# Fitting a minibinder to a phage head-tail joining protein

A tryptophan on a beta strand is the landmark of this site on a phage head-tail joining protein from Pseudomonadota. Nearby lie a proline in a helix, a phenylalanine in a loop and several charged residues. A 75-residue minibinder meets this surface with its second and third helices.

Target sequence: MSIKPLDPGDLTTRVQFGYVETGEGEMGEPLPGKFVAAGKAWVKAEPISHRKIRTADQAPVVETWQFTTFPRVDIAGDWKVVAHGISYTVRTVDRSIRDRVVITAEVDPAHDRVSD

Starting binder: SMYRALIRFLAVGLEIARKAAKKSPKIGEIIAVNVLRDGMILYNRLEPESDAQFRRAERLARQLKQLLKEIRAQQ

Co-folded model of the target and the binder:
């Protein structure tokens, strides 16, 4: 039993990696977050099983995706992946397989995407 | 620049893979996979100096992916 080497032919989705920096105004008030771009990559993008999260004020569907690419050291939890205009929040980064990094991320709700 | 070296690596690699695939689809596939792998690792790490550099690297990578798809369809 072995894991096939990562096939670069399967890396068909172009993404932007980054993170949100928050800051404070001159009076110490929190400012809206600013997206900081931290590189692009071709990745394999796959939807995985979804868990619905119920909240009292809405019924959101949490869509979870895996993004797989060649190893990188920079991606961390709470980072963002932007693919085809859709942003995702990184939940896990799995580096256990030597030739890849597997990033599990959740689709951002619409209200989290409209932050300036 | 290193990004121009990436572009040349992809362009030369594409040509080598095409020529090898005419003689042996298996060898052409191996070369295309290796060029794509190494090119994508560099692409993921390097910053282009201009949009033109970025678009050229992107176009070459797409051509390599298309070549790989074509080789695999032939077995």
């Amino acid at each position: 039993m072995s894991i096939k080497p990562l096939d670069p032919g399967d890396l068909t989705t172009r993404v932007q990696f980054g993170y949100v920096e928050t800051g404070e105004g001159e009076m110490g008030e929190p400012l809206p977050g600013k997206f900081v771009a931290a590189g692009k990559a071709w990745v394999k993008a796959e939807p995985i099983s979804h868990r619905k999260i119920r909240t009292a004020d809405q019924a959101p569907v949490v869509e979870t995706w895996q993004f797989t690419t060649f190893p990188r050291v920079d991606i961390a939890g709470d980072w963002k992946v932007v693919a085809h205009g859709i942003s995702y929040t990184v939940r896990t980064v799995d580096r256990s397989i030597r030739d890849r990094v597997v990033i599990t991320a959740e689709v951002d709700p619409a209200h989290d995407r409209v932050s300036d | 620049s290193m990004y121009r070296a990436l572009i040349r690596f992809l362009a030369v690699g594409l040509e080598i893979a095409r020529k090898a695939a005419k003689k042996s689809p298996k060898i052409g596939e191996i070369i295309a996979v290796n060029v794509l792998r190494d090119g994508m690792i560099l692409y993921n790490r390097l910053e282009p100096e201009s949009d033109a550099q970025f678009r050229r690297a992107e176009r070459l990578a797409r051509q390599l992916k298309q070549l790989l798809k074509e080789i695999r369809a032939q077995q």

Every structure and every shift in binding described here is a computational prediction, unconfirmed by measurement. Each candidate makes one change to the running best, which at first is the starting binder.

## Helix 2 and the neighboring salt bridge

The binder's Ile41, on helix 2, rests against the target's Phe70. How would Ile41 to Trp change the interaction with the target? It is predicted to weaken it. The candidate has no reliable bound structure, so we can only infer that tryptophan is too bulky here.

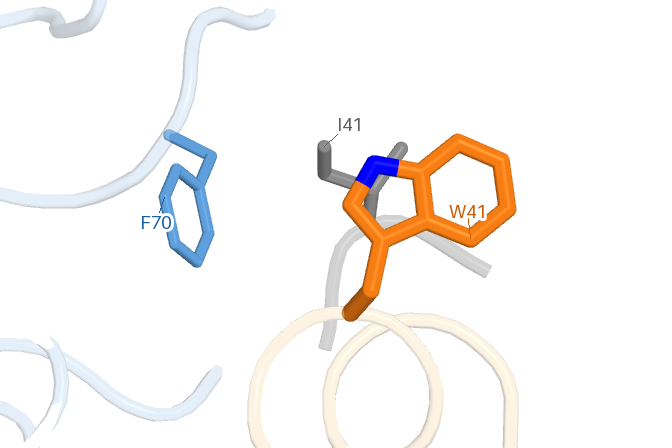
Binder Ile41 to Trp beside target Phe70, with the old side chain gray, the new one orange and the target blue. Dashes in these pictures mark polar contacts in a single prediction; the text counts only contacts that most of the models share.

The binder's Tyr43, also on helix 2, lies against the target's Ala41 and Trp42. Does Tyr43 to Trp make this binder stickier? No, it is computed to be about equally sticky, so tyrosine stays. The larger ring still meets Trp42 but leaves Ala41, and the binder's Asn44 loses its hydrogen bond to the target's Thr69. Extra aromatic surface seems to bring no net benefit.

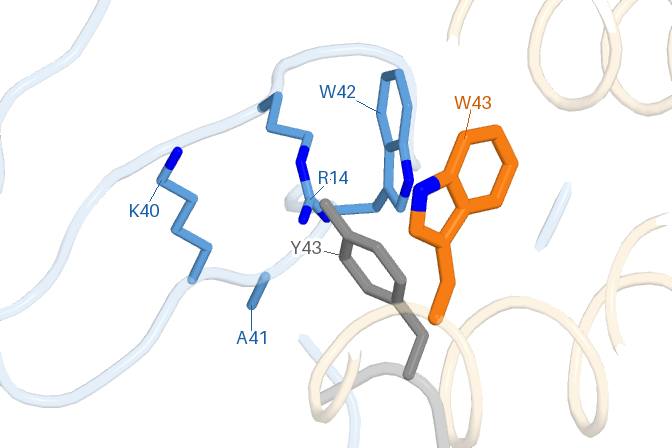
Binder Tyr43 to Trp, with target Arg14, Lys40, Ala41 and Trp42.

On the same helix, the binder's Arg37 leans on the target's Phe70. Does Arg37 to Lys represent an improvement in binding? No, the prediction is a regression. The candidate's placement is uncertain, but since lysine is also positive, charge alone is probably not what matters here.

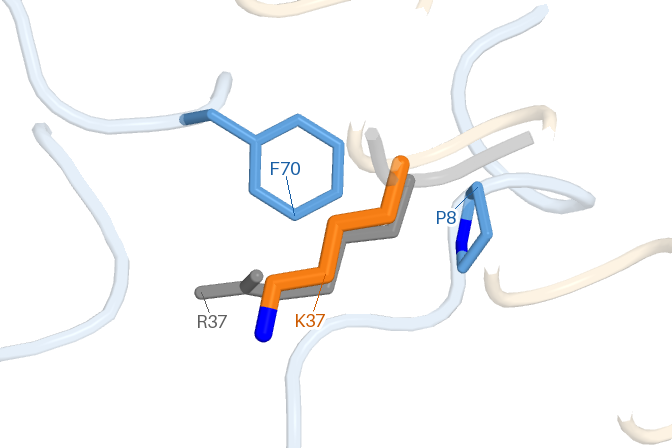
Binder Arg37 to Lys, with target Pro8 and Phe70.

On helix 3, the binder's Glu58 forms a salt bridge with the target's Arg14 and touches its Trp42. Could Glu58 to Leu give the binder a tighter hold? No, a looser hold is expected. No dependable complex emerges. Leucine cannot pair with arginine's charge, so losing the bridge is the likely cost.

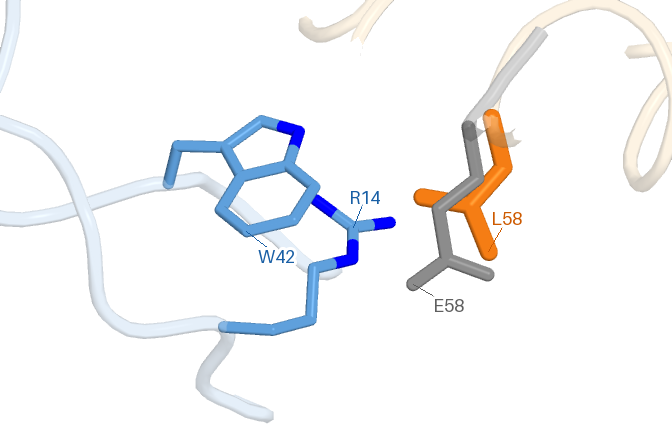
Binder Glu58 to Leu, with target Arg14 and Trp42.

Return to the binder's Arg37, against the target's Phe70. Which better describes the Arg37 to Ile candidate: a stronger binder than the running best, or a weaker one? A weaker one, by prediction. A hydrophobic side chain might seem suited to an aromatic neighbor, but there are no trustworthy contacts to explain the result.

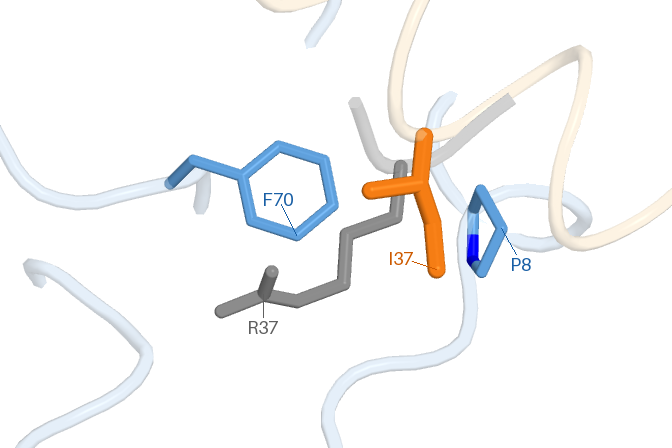
Binder Arg37 to Ile, with target Pro8 and Phe70.

Leucine branches farther from the backbone than isoleucine, offering the target's Phe70 another shape in place of the binder's arginine. True or false: Arg37 to Leu would favor binding? False; it is predicted to disfavor binding strongly. The bound arrangement is again unresolved, leaving the size of the loss unexplained.

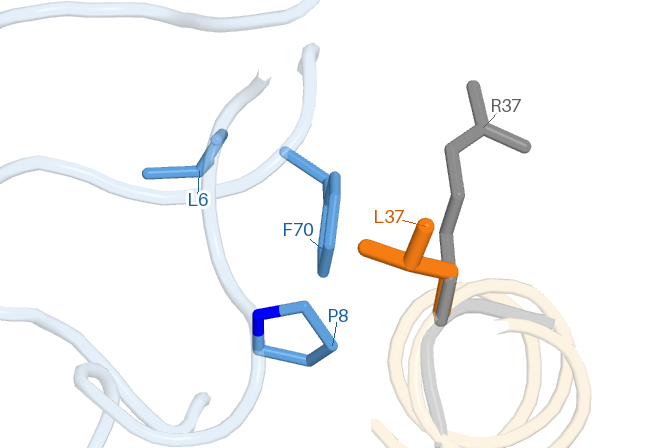
Binder Arg37 to Leu, laid onto the earlier design's pose, with target Leu6, Pro8 and Phe70.

One turn earlier on helix 2, the binder's Val33 sits against the target's Pro8. How would Val33 to Lys change the interaction? In the prediction, it likely wouldn't. Lysine only grazes the target's Asp7 and Pro8, apparently gaining little from the nearby negative charge. The starting binder remains the running best.

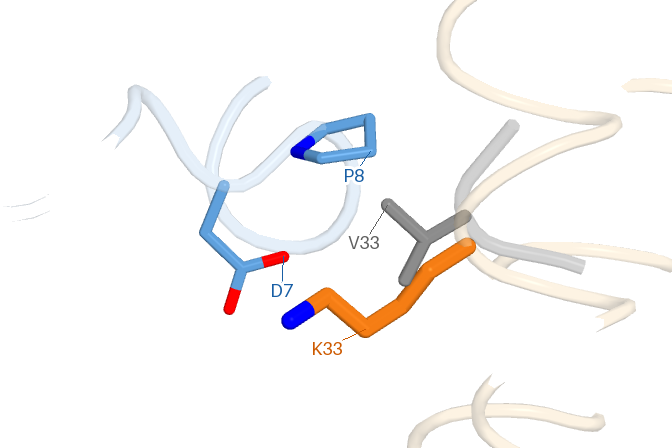
Binder Val33 to Lys, with target Asp7 and Pro8.

## Around the target's Trp42

The binder's Lys65, on helix 3, hydrogen-bonds to the backbone of the target's Leu11 and lies against its Trp42. Does Lys65 to Leu make this binder stickier? Yes, it is predicted to be far stickier, and this candidate becomes the running best.

Leucine gives up the hydrogen bond and nestles against the target's Gly9, Thr12 and Trp42, while the binder's Arg37 gains contact with the target's Pro8. Taking a charged group out of water is costly, and a hydrogen bond may not repay that cost. Leucine probably covers this patch without the penalty.

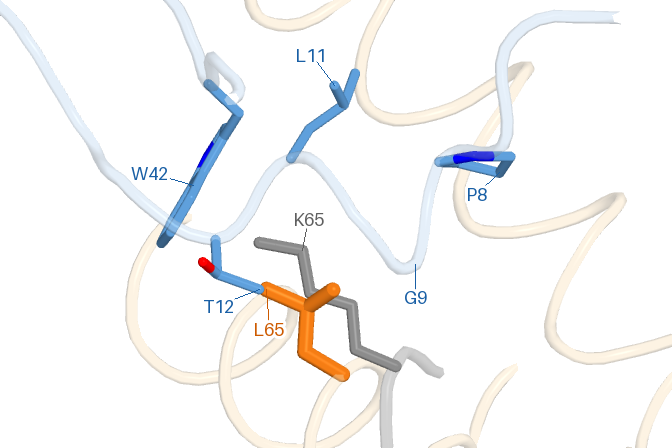
Binder Lys65 to Leu, with target Pro8, Gly9, Leu11, Thr12 and Trp42.

A turn away, the binder's Ala61 also touches the target's Trp42. Does Ala61 to Val represent an improvement? Yes, predicted binding improves, and Val61 joins Leu65 in the running best. Valine keeps the tryptophan contact, and the binder's Tyr43 now reaches the target's Arg14. The added methyl groups plausibly fill space that alanine leaves open.

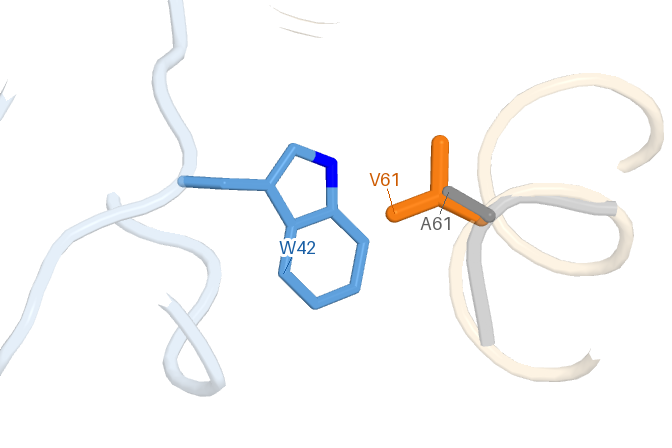
Binder Ala61 to Val, with target Trp42.

In this running best, the binder's Tyr43 contacts the target's Arg14, Lys40 and Trp42. Could Tyr43 to Phe give a tighter hold? No, the modelled hold stays similar, and tyrosine is kept. Phenylalanine retains Arg14 and Trp42 but loses Lys40, suggesting that the hydroxyl contributes little.

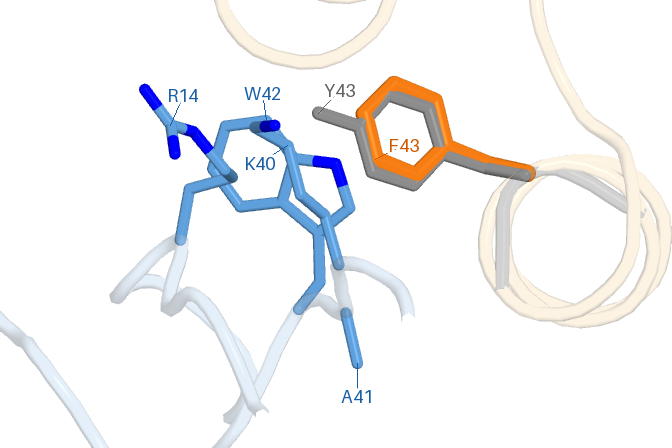
Binder Tyr43 to Phe, with target Arg14, Lys40, Ala41 and Trp42.

## The rim at the target's Asp7 and Gly39

Near the end of helix 3, the binder's Arg72 makes a salt bridge with the target's Asp7. Is the Arg72 to Tyr candidate a stronger binder than the running best, or a weaker one? It is computed to be weaker. Tyrosine hydrogen-bonds to Asp7, and the bond between binder Asn44 and target Thr69 disappears. A neutral hydroxyl is probably a poorer partner for aspartate than a positive charge.

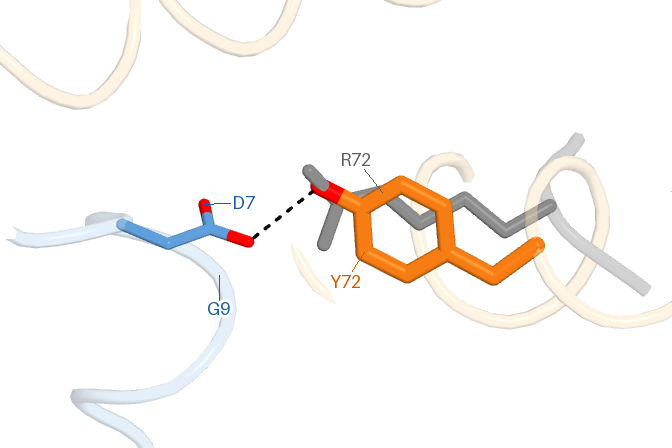
Binder Arg72 to Tyr, with target Asp7 and Gly9.

The binder's Glu47, in a loop, just brushes the target's Gly39. True or false: Glu47 to Phe would favor binding? False; predicted binding is essentially unaffected, so glutamate stays. The ring settles against the target's Ala38 and Gly39, but such small residues may offer too little surface to matter.

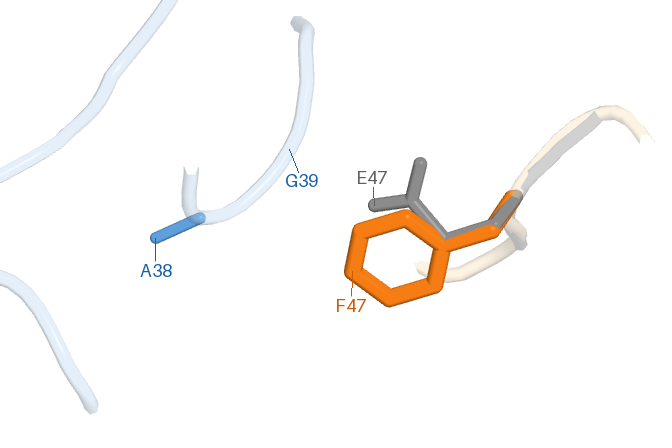
Binder Glu47 to Phe, with target Ala38 and Gly39.

## Across the face, from the target's Pro8 to its strands

The binder's Leu36, on helix 2, presses against the target's Pro8. How would Leu36 to Phe change the interaction? It is expected to weaken it greatly. The candidate cannot be placed with confidence. Aromatic rings often pair well with proline, but this position may lack room for one.

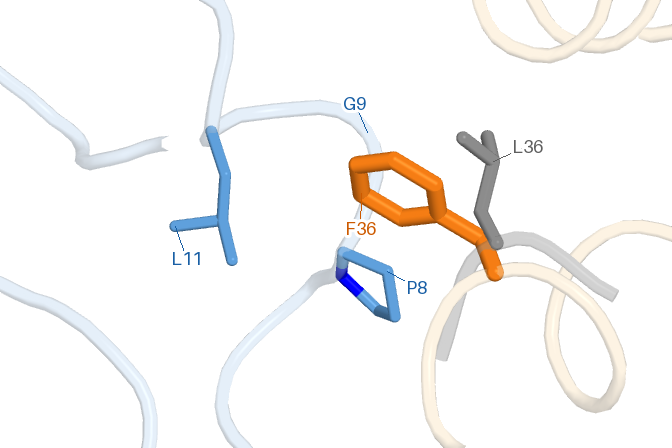
Binder Leu36 to Phe, with target Pro8, Gly9 and Leu11.

The binder's Arg62, on helix 3, flanks the target's Trp42. Does Arg62 to Lys make this binder stickier? No, it is modelled as about equally sticky, and arginine stays. Lysine keeps the contact, so either long, positive side chain seems to serve.

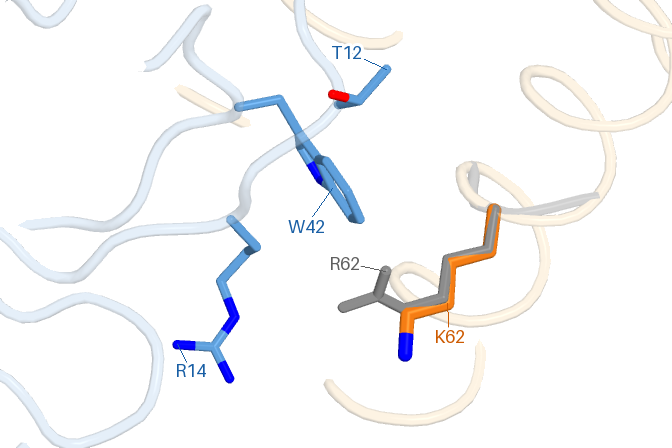
Binder Arg62 to Lys, with target Thr12, Arg14 and Trp42.

Early in helix 3, the binder's Phe54 lies across the target's Arg14 and Lys40. Does Phe54 to Ile represent an improvement? No; predicted binding is neither better nor worse, and phenylalanine is kept. Isoleucine holds on to Lys40 alone, while the binder's Glu58 now rests against the target's Arg14, perhaps making up the difference.

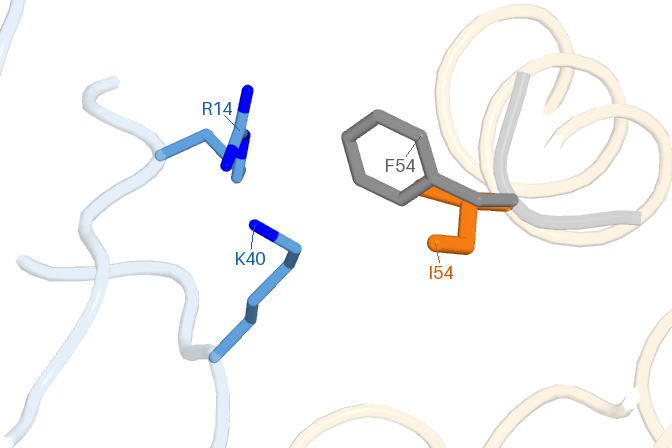
Binder Phe54 to Ile, with target Arg14 and Lys40.

The binder's Leu65 covers the target's Gly9, Thr12 and Trp42. Could Leu65 to Arg give a tighter hold? No, the computed hold is looser. Arginine reaches the same residues, though the binder's Tyr43 loses touch with the target's Arg14. As with lysine here, the likely trouble is a charge in a partly buried spot.

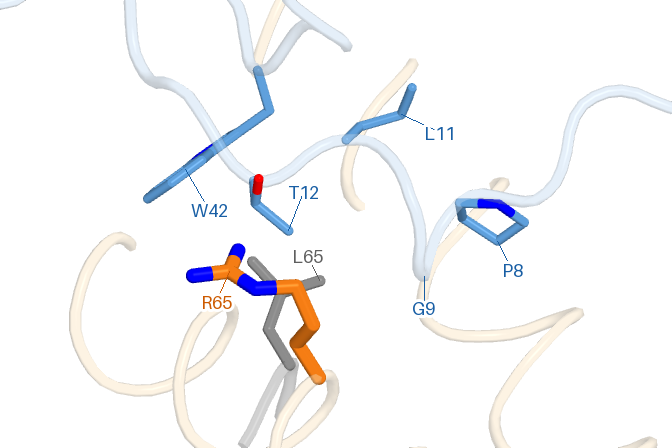
Binder Leu65 to Arg, with target Pro8, Gly9, Leu11, Thr12 and Trp42.

The binder's Arg37 now spans the target's Pro8 and Phe70. Which better describes the Arg37 to Val candidate: stronger than the running best, or weaker? Neither; it is predicted to bind about equivalently, so arginine stays. Valine keeps both contacts, which suggests that neither length nor charge is essential. Unlike the other replacements here, it is tested alongside binder Val61 and Leu65, so the tolerance could reflect either its compact shape or a more forgiving interface.

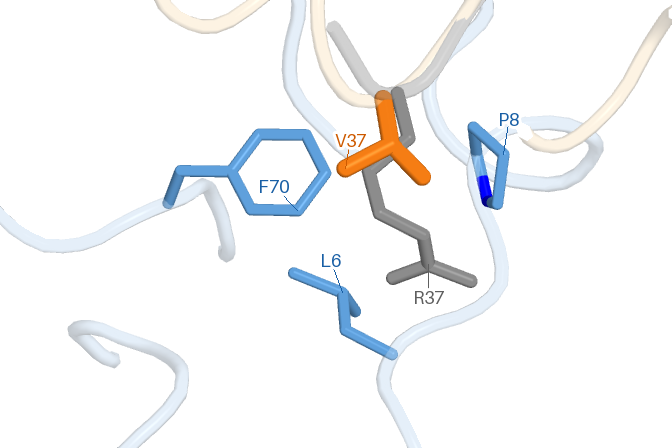
Binder Arg37 to Val, with target Leu6, Pro8 and Phe70.

## The whole interface

The best design overall carries Lys65 to Leu and Ala61 to Val, and it is predicted to bind far better than the start.

Its sequence: SMYRALIRFLAVGLEIARKAAKKSPKIGEIIAVNVLRDGMILYNRLEPESDAQFRRAERLVRQLLQLLKEIRAQQ

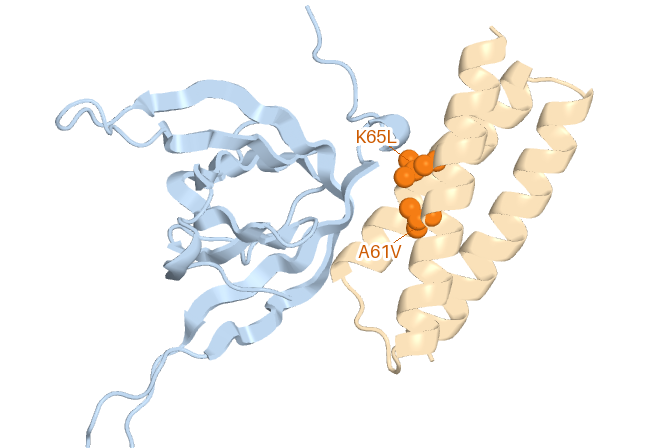
The final complex, with the target pale blue, the binder pale orange and the changed side chains, Val61 and Leu65, as orange spheres.

Above all, the predictions favor nonpolar cover for the target's Trp42: leucine rather than lysine or arginine at binder position 65, and valine rather than alanine at 61. On either side they favor charge pairs, binder Glu58 with target Arg14 and binder Arg72 with target Asp7.

On helix 2, they favor the aliphatic Leu36 and Ile41, facing the target's Pro8 and Phe70 respectively, over the larger aromatics tried. Binder position 37 accepts arginine or, in the improved design, valine, while lysine, isoleucine and especially leucine fare worse in the starting design. The binder's Met40 spans the target's Pro8, Leu11, Trp42 and Phe70, and binder Asn44 supplies hydrogen bonds, though no candidate tests either.

Binder positions 33, 43, 47, 54 and 62 tolerate the changes tried without predicted gain. The main things to avoid are charge at position 65, aromatic bulk at 36 and 41, and the loss of either salt bridge.